The target is a TIGR02265 family protein from Archangiaceae: MTGDEKHMKDLTALPHSPPHGSEEELRGLLSALPEKAAVRGMLLNAVLEVVRQRGGEAAVQQCLATLGEKQFLDFFSYSSGKYLEVLYAAARLGGGDKEDFETALRHLGQQAAENFLVSAAGRTLLVLVQGDPHRLLNRLPWAILVGVSGVEVDVRTTGPWSGVLTVKGDFSPRPFVEGGFLATFEAAKVNGAKVRSWQVEPGVNAYELSWA

The starting antibody Fv, numbered sequentially along each chain: VH: EVQLQESGPSLVKPSQTLSLTCSVTGDSLTDDYLSWIRKFPGNKLEYMGYITYDGDTGYHPSLKSRISITRDTSKNQYYLQLNSVTTEDTATYYCASGELAVWGAGTTVTVSS VL: DIVLTQSPATLSVTPGDSVSLSCRASQSVNYELHWYQQKSHESPRLLIKYAIVLESGIPSRFSGSGSGTDFTLSINSVETEDFGMYFCQQFDSNLFTFGGGTKLEIK

Here is the predicted structure of the unmutated complex.
Amino acid sequence: MTGDEKHMKDLTALPHSPPHGSEEELRGLLSALPEKAAVRGMLLNAVLEVVRQRGGEAAVQQCLATLGEKQFLDFFSYSSGKYLEVLYAAARLGGGDKEDFETALRHLGQQAAENFLVSAAGRTLLVLVQGDPHRLLNRLPWAILVGVSGVEVDVRTTGPWSGVLTVKGDFSPRPFVEGGFLATFEAAKVNGAKVRSWQVEPGVNAYELSWA
Amino acid sequence: EVQLQESGPSLVKPSQTLSLTCSVTGDSLTDDYLSWIRKFPGNKLEYMGYITYDGDTGYHPSLKSRISITRDTSKNQYYLQLNSVTTEDTATYYCASGELAVWGAGTTVTVSS
Amino acid sequence: DIVLTQSPATLSVTPGDSVSLSCRASQSVNYELHWYQQKSHESPRLLIKYAIVLESGIPSRFSGSGSGTDFTLSINSVETEDFGMYFCQQFDSNLFTFGGGTKLEIK
Repeated sequence: MTGDEKHMKDLTALPHSPPHGSEEELRGLLSALPEKAAVRGMLLNAVLEVVRQRGGEAAVQQCLATLGEKQFLDFFSYSSGKYLEVLYAAARLGGGDKEDFETALRHLGQQAAENFLVSAAGRTLLVLVQGDPHRLLNRLPWAILVGVSGVEVDVRTTGPWSGVLTVKGDFSPRPFVEGGFLATFEAAKVNGAKVRSWQVEPGVNAYELSWA
Repeated sequence: EVQLQESGPSLVKPSQTLSLTCSVTGDSLTDDYLSWIRKFPGNKLEYMGYITYDGDTGYHPSLKSRISITRDTSKNQYYLQLNSVTTEDTATYYCASGELAVWGAGTTVTVSS
Repeated sequence: DIVLTQSPATLSVTPGDSVSLSCRASQSVNYELHWYQQKSHESPRLLIKYAIVLESGIPSRFSGSGSGTDFTLSINSVETEDFGMYFCQQFDSNLFTFGGGTKLEIK
């Protein structure tokens, strides 16, 4: 890791960086999305279930109405913009004023991954890996590409107990993805899992996964 | 354990409306959608469209002007209506669950004079 | 429309042979591809989901591989009950499409 690690500048260091969780931040992310960026309805529904858990059916219906949708069908494809809007809506419902937005995103990622892992695709992932962290690491590209279009995913082993995923076309908030990976390793019964991430360049994120 | 069974006429005359029923047993499709697919002579399959439990539909663009998919949730039944049929609509018609994991047995419909 | 091209159109084999059936997509469908078997007078049966995942209850002699545009269904040691039609189906786009099929028949 250390020899090949790149430290990316924090883009929020610009003179007028929008506050985390603000509408300005969200609009900036939406404007940066590639046209072909899309997600499966199953990922939207995993996050929407968190909206239901936090704000009830009324919150779900408000979110759907704002997006011009009556429902998301698990095997249909929807723009990644709708996904970002659901993520922000769900994260804003978490913790209220007492939880910083990055922590809210990490908790949201954990909950969304738990919801995904009870789906047919998620249960299949857990069966394929059989509690082996190396198998899990090597199956994460499949798990991502089942649910997300317009990205390229590469995985490499960096040691006997670590590896790095690099995701091109990744406009997802990194704390959300970190939380999701951590929850996935926990569900696979991997001890001592840790995740950290950094931006390699605009639209390219790296996620280092390690375990005991 | 969802089970699907198609029913309807085996022979329909050109220009008439083809009407088929899919009966769902063993469970309901409340969190899913019902699809109609047809297989032409020569083994070509065509996805025709879907309906959700709440009644939302989507149709294959080539069929949009003459297809209608409806349902009656109290009877756990789903319906396909195809207007103005021609001999090119001769096919085996199937209903299937949302991700096309469970299919009905199919019903063969011939369109001829 | 995403076009799926299956080859060969017909494959004649003796029971015990191992075979590979090809499905090629006109554009990338990632892993959003299913494989089906349809025997004479039966409904289609899902074999492989998400390109590589064996459906519950399907014999382990069946396997799927590939991603993007090139996909393979493999049958290790064909049994007599395996003869019939095989179709691939993509769901990357919301307009689902099917391949033209491969007929697996006894030599």

All structures and binding outcomes here come from prediction, and none has been measured.

The first mutant carries light-chain I52P, at a CDR-L2 residue that rests against target W142. With the starting design as the template, I52P lowers predicted affinity. The model cannot place the mutant with confidence. Proline restricts the backbone and may distort the loop that meets the tryptophan.

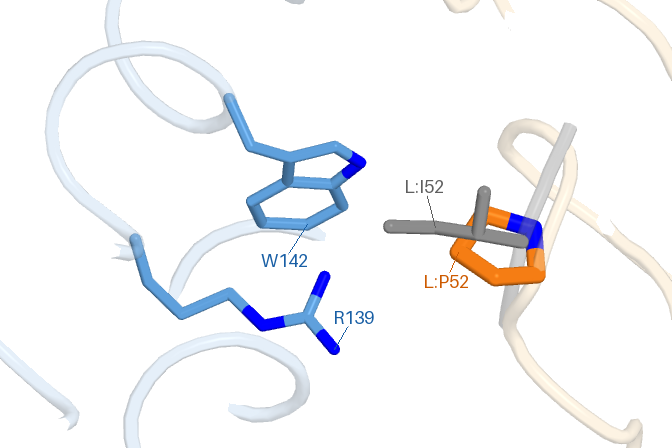
Light-chain I52P near target R139 and W142, with the old side chain gray, the new one orange and target residues blue. In every panel, a dashed line is a polar contact in that particular model; the description keeps to bonds found in a majority of the models.

In light-chain V53Y+F91Y, the original valine touches target T124 and W142, while the phenylalanine contacts target F75 and hydrogen-bonds through its backbone to target R40. The model suggests that the pair leaves affinity far lower than before. No reliable pose emerges. Both side chains grow, so crowding is plausible, but neither mutation can be singled out.

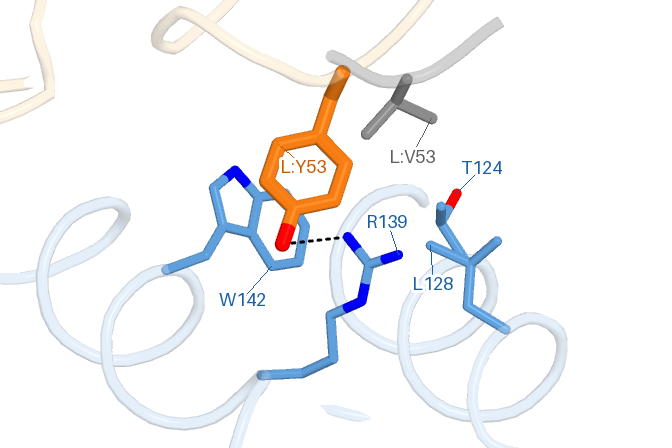
Light-chain V53Y with target T124, L128, R139 and W142.

Light-chain Y50F removes the hydroxyl from a CDR-L2 tyrosine that lies against target A121, W142 and V146. The mutation compromises predicted affinity. The backbone hydrogen bond to W142 survives, but the ring gives up its packing there and picks up target M42 and F75, while heavy-chain E99 comes near the like-charged target D74. The hydroxyl may help hold the ring in a favorable position.

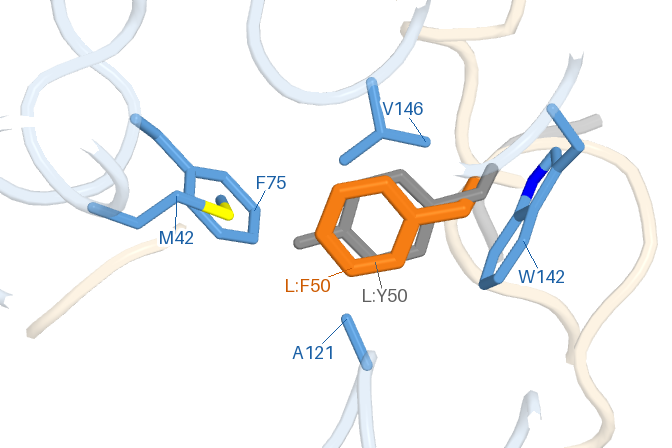
Light-chain Y50F among target M42, F75, A121, W142 and V146.

Heavy-chain Y50L alters a CDR-H2 tyrosine that contacts target L73 and F76. In this mutant, the modelled interaction is preserved, and the template stays. Leucine reaches both residues, suggesting that an aromatic ring is unnecessary here.

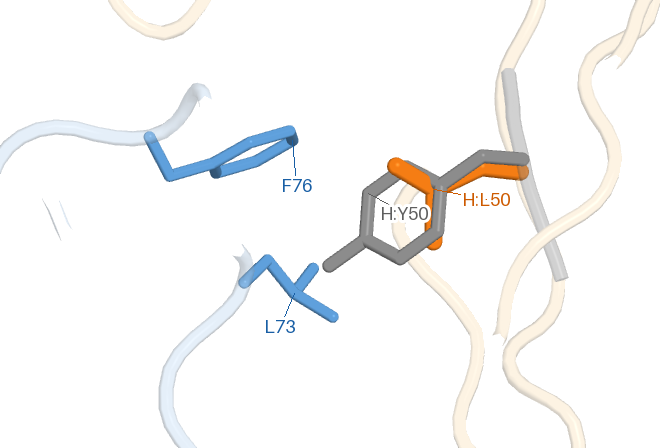
Heavy-chain Y50L beside target L73 and F76.

Heavy-chain Y50D puts a short acid against the same hydrophobic pair. Following this mutation, the target is expected to be bound about as well as by the template. Aspartate keeps the F76 contact and loses L73. The position apparently contributes little, despite its place in the interface.

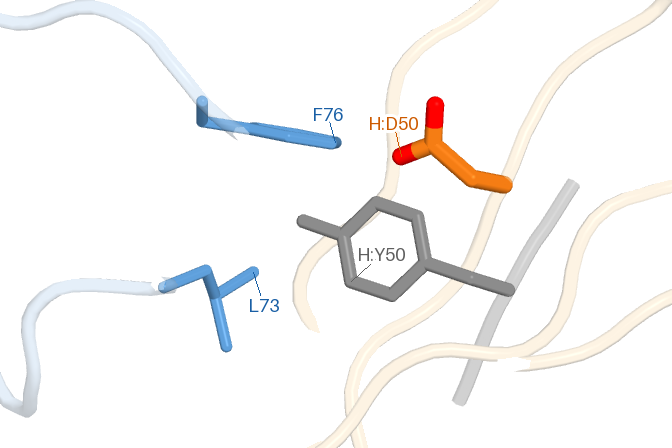
Heavy-chain Y50D beside target L73 and F76.

Light-chain N94F replaces a CDR-L3 asparagine that touches target F76 and hydrogen-bonds to the backbone of target S77. Against the template, it sharply lowers predicted affinity. The binding geometry becomes uncertain. Phenylalanine cannot supply that side-chain hydrogen bond, and its ring may be too large for the space.

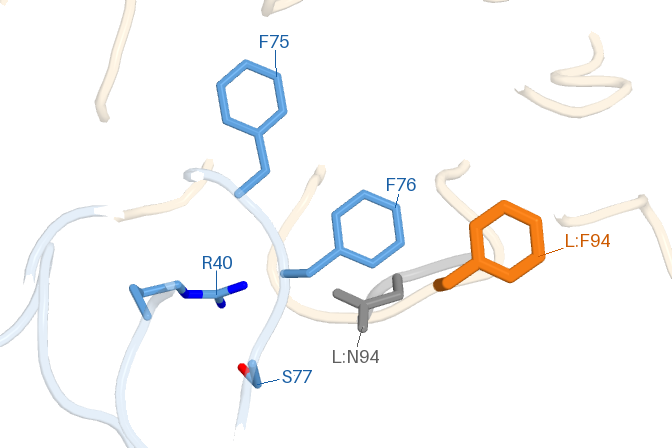
Light-chain N94F near target R40, F75, F76 and S77.

Heavy-chain E99S shortens a CDR-H3 residue that leans on target F75. The model suggests that affinity remains where it was, and the template is kept. Serine still touches F75, so neither the charge nor the length of glutamate seems essential.

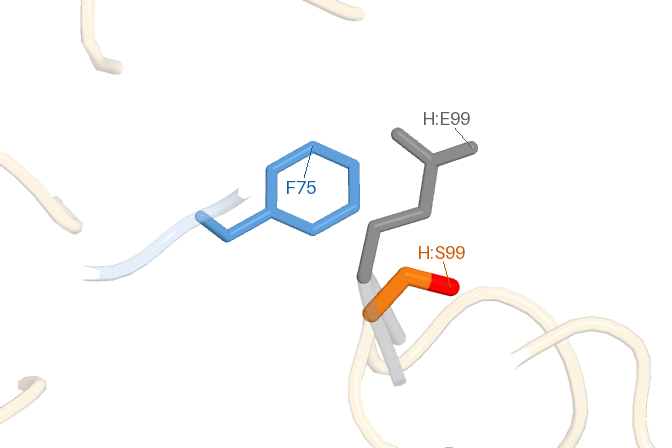
Heavy-chain E99S next to target F75.

Light-chain Y50H+V53I changes the tyrosine that meets target A121, W142 and V146 and the valine that meets target T124 and W142. The double mutation compromises predicted affinity. The complex has no dependable modelled arrangement. A smaller, more polar ring and a bulkier aliphatic neighbor may fit this helical surface poorly, though their effects cannot be separated.

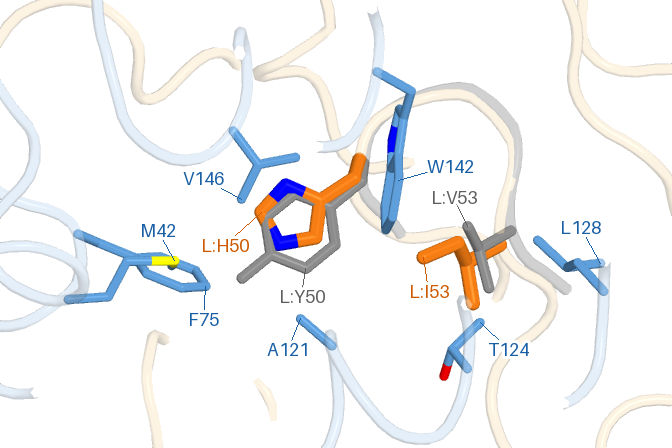
Light-chain Y50H+V53I facing target A121, T124, W142 and V146.

Light-chain K49S+D92E pairs a framework lysine that grazes target T124 with a CDR-L3 aspartate that holds target R40 by a salt bridge and a backbone hydrogen bond. The computed interaction is preserved, and neither mutation is adopted. Serine makes no lasting contact, and glutamate retains only the backbone bond. The salt bridge therefore looks dispensable.

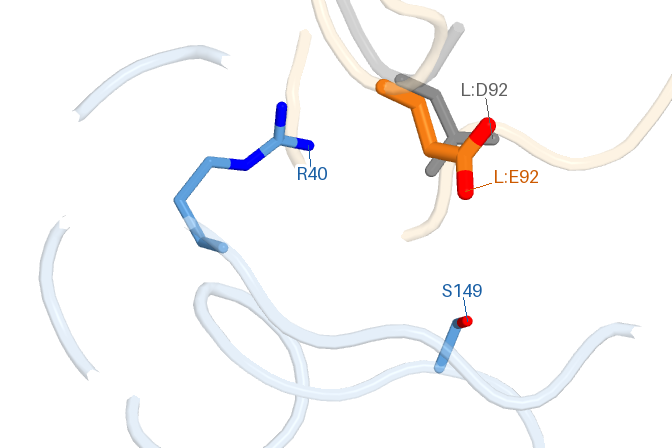
Light-chain D92E with target R40 and S149.

In heavy-chain D56E + light-chain E32Q, the aspartate starts in a salt bridge with target K70, and the CDR-L1 glutamate touches target V146 and forms a salt bridge with target R40. The target is predicted to be bound better than by the template, and this mutant takes its place. Heavy-chain E56 only brushes target K70 and Q71. Light-chain Q32 stays against R40 and hydrogen-bonds to the backbone of target L145 and V146. An amide can donate to backbone carbonyls where a carboxylate cannot, which may outweigh the lost salt bridges, although neither mutation is tested alone.

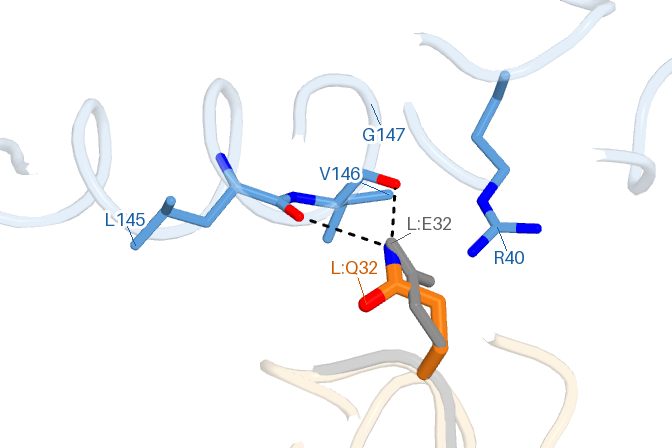
Light-chain E32Q with target R40, L145, V146 and G147.

Heavy-chain E99L offers a hydrophobic side chain where glutamate touches target F75. Relative to the new template, it greatly lowers predicted affinity. Leucine also touches F75, so the contacts do not explain the loss. Since serine was tolerated in the earlier template, the site may dislike branched, nonpolar bulk.

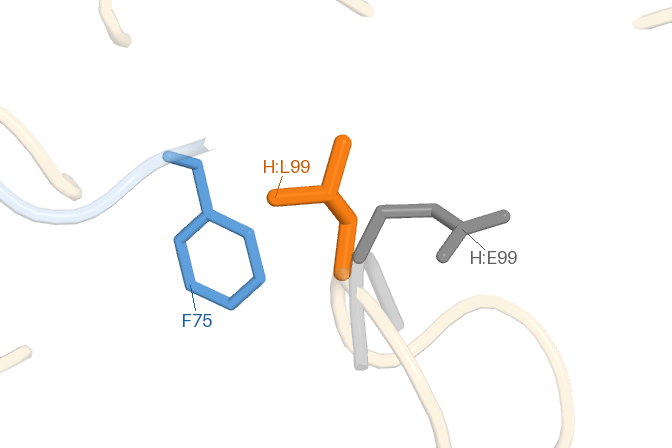
Heavy-chain E99L next to target F75.

Light-chain Y31N+K49H changes a CDR-L1 tyrosine lying against target W142 and L145, and the framework lysine, now in marginal contact with target A120. The model suggests that affinity ends up lower than before. Asparagine keeps both neighbors and hydrogen-bonds to the W142 backbone, while histidine remains peripheral. Light-chain Q32 trades its bond to target V146 for one to target R40, and light-chain N94 loses packing with target S77. The missing aromatic surface or these shifts could account for the decline.

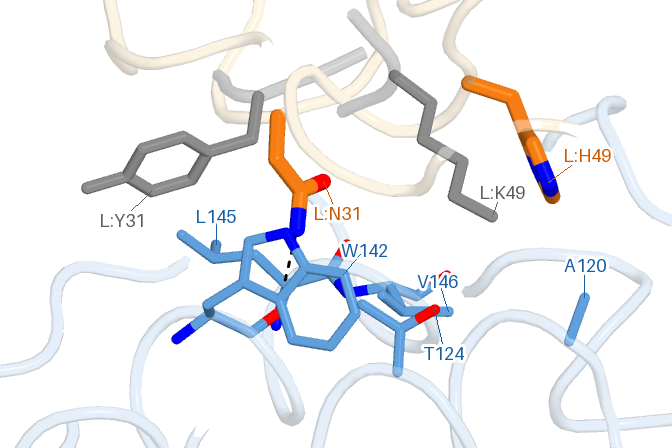
Light-chain Y31N+K49H near target A120, T124, W142, L145 and V146.

Light-chain Q32G+N94I replaces the amides that hydrogen-bond to the target backbone, at L145 and V146 for the glutamine and S77 for the asparagine. The pair compromises predicted affinity. Glycine has no steady partner, and isoleucine just reaches target F76. Light-chain F91 gains contact with target R40, but light-chain D92 loses its hold on that arginine. The loss of polar anchors is the likely cost.

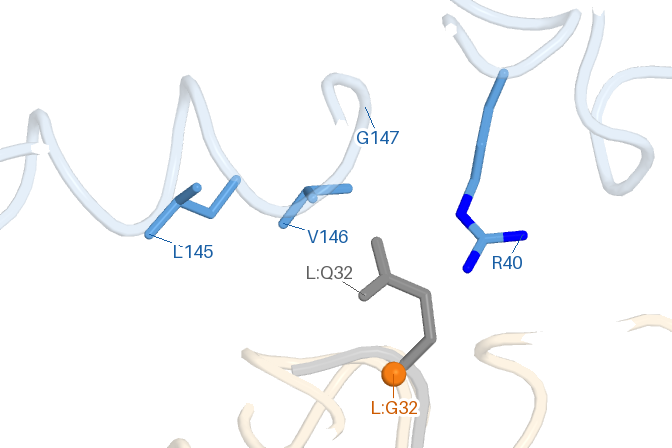
Light-chain Q32G with target R40, L145, V146 and G147.

Heavy-chain Y50Q returns to the tyrosine beside target L73 and F76. The modelled interaction is preserved, leaving the template unchanged. Glutamine contacts only F76, and heavy-chain E56 settles against target K70. With leucine, aspartate and glutamine all tolerated, this position appears permissive.

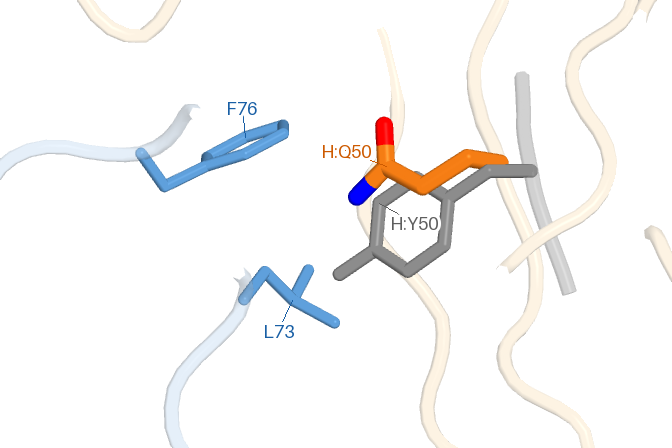
Heavy-chain Y50Q beside target L73 and F76.

Light-chain D92Y exchanges the aspartate paired with target R40 for an aromatic residue. Following this mutation, the target is expected to be bound better, and the mutant becomes the template. The salt bridge goes, the backbone hydrogen bond to R40 remains, and tyrosine lies against target S149. The added packing apparently is worth more than the charge pair.

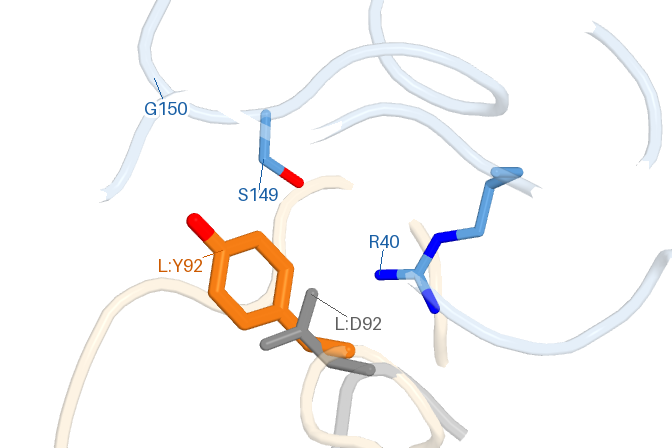
Light-chain D92Y with target R40, S149 and G150.

Light-chain F91N alters the adjacent phenylalanine, which touches target F75 and bonds through its backbone to target R40. With the template as the baseline, it raises predicted affinity and is carried forward. Asparagine keeps both interactions and adds a hydrogen bond to the F75 backbone, although light-chain Q32 loses its bond to target L145. A small amide probably satisfies a backbone group that the ring could not.

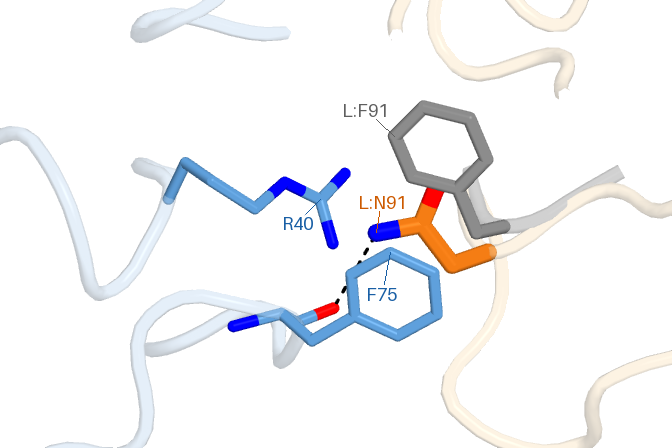
Light-chain F91N with target R40 and F75.

Light-chain Y31F+Y92K changes the tyrosine against target W142 and L145 and the one by target R40 and S149. The model suggests that the pair leaves affinity much lower than before. Both new residues keep the old contacts, and light-chain Q32 gains a hydrogen bond to R40, so contacts alone give no explanation. Repulsion between the lysine and R40 is plausible, but the missing hydroxyl at light-chain 31 may also matter.

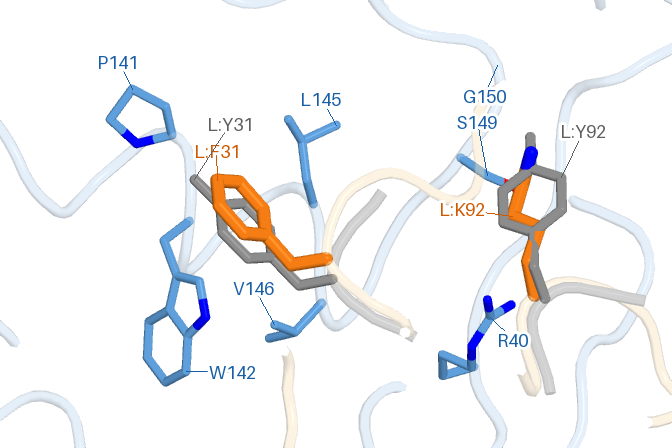
Light-chain Y31F+Y92K near target R40, W142, L145 and S149.

The best design combines heavy-chain D56E with light-chain E32Q+F91N+D92Y, and is predicted to bind far better than the start, with a confidently modelled interface: VH: EVQLQESGPSLVKPSQTLSLTCSVTGDSLTDDYLSWIRKFPGNKLEYMGYITYDGETGYHPSLKSRISITRDTSKNQYYLQLNSVTTEDTATYYCASGELAVWGAGTTVTVSS VL: DIVLTQSPATLSVTPGDSVSLSCRASQSVNYQLHWYQQKSHESPRLLIKYAIVLESGIPSRFSGSGSGTDFTLSINSVETEDFGMYFCQQNYSNLFTFGGGTKLEIK

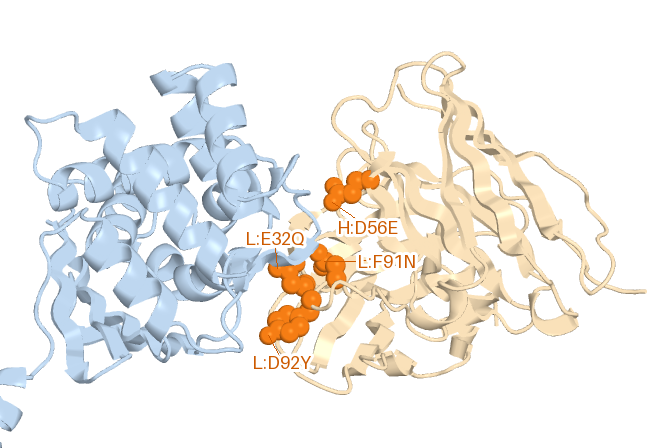
The final complex, with the target pale blue, the binder pale orange and side chains that differ from the start as orange spheres.

The predictions favor a binder whose light chain combines hydrogen bonds to the target backbone with close packing. Amides suit light-chain 32, 91 and 94, which reach the backbone of target V146, F75 and S77, respectively. Target R40 is held by the backbone of light-chain 91 and 92 and appears not to need a salt bridge; tyrosine at 92 is favored and adds contact with target S149. Around target W142, the models favor keeping light-chain Y31, Y50, I52 and V53.

On the heavy chain, Y33 and Y50 cover target L73 and F76, though position 50 accepts varied side chains, and position 99 beside target F75 accepts glutamate or serine. The predictions argue against leucine at heavy-chain 99, and against phenylalanine at 50 or 94 and proline at 52 in the light chain. More tentatively, since the evidence comes from double mutants, they discourage added bulk at light-chain 53 and a positive charge beside target R40.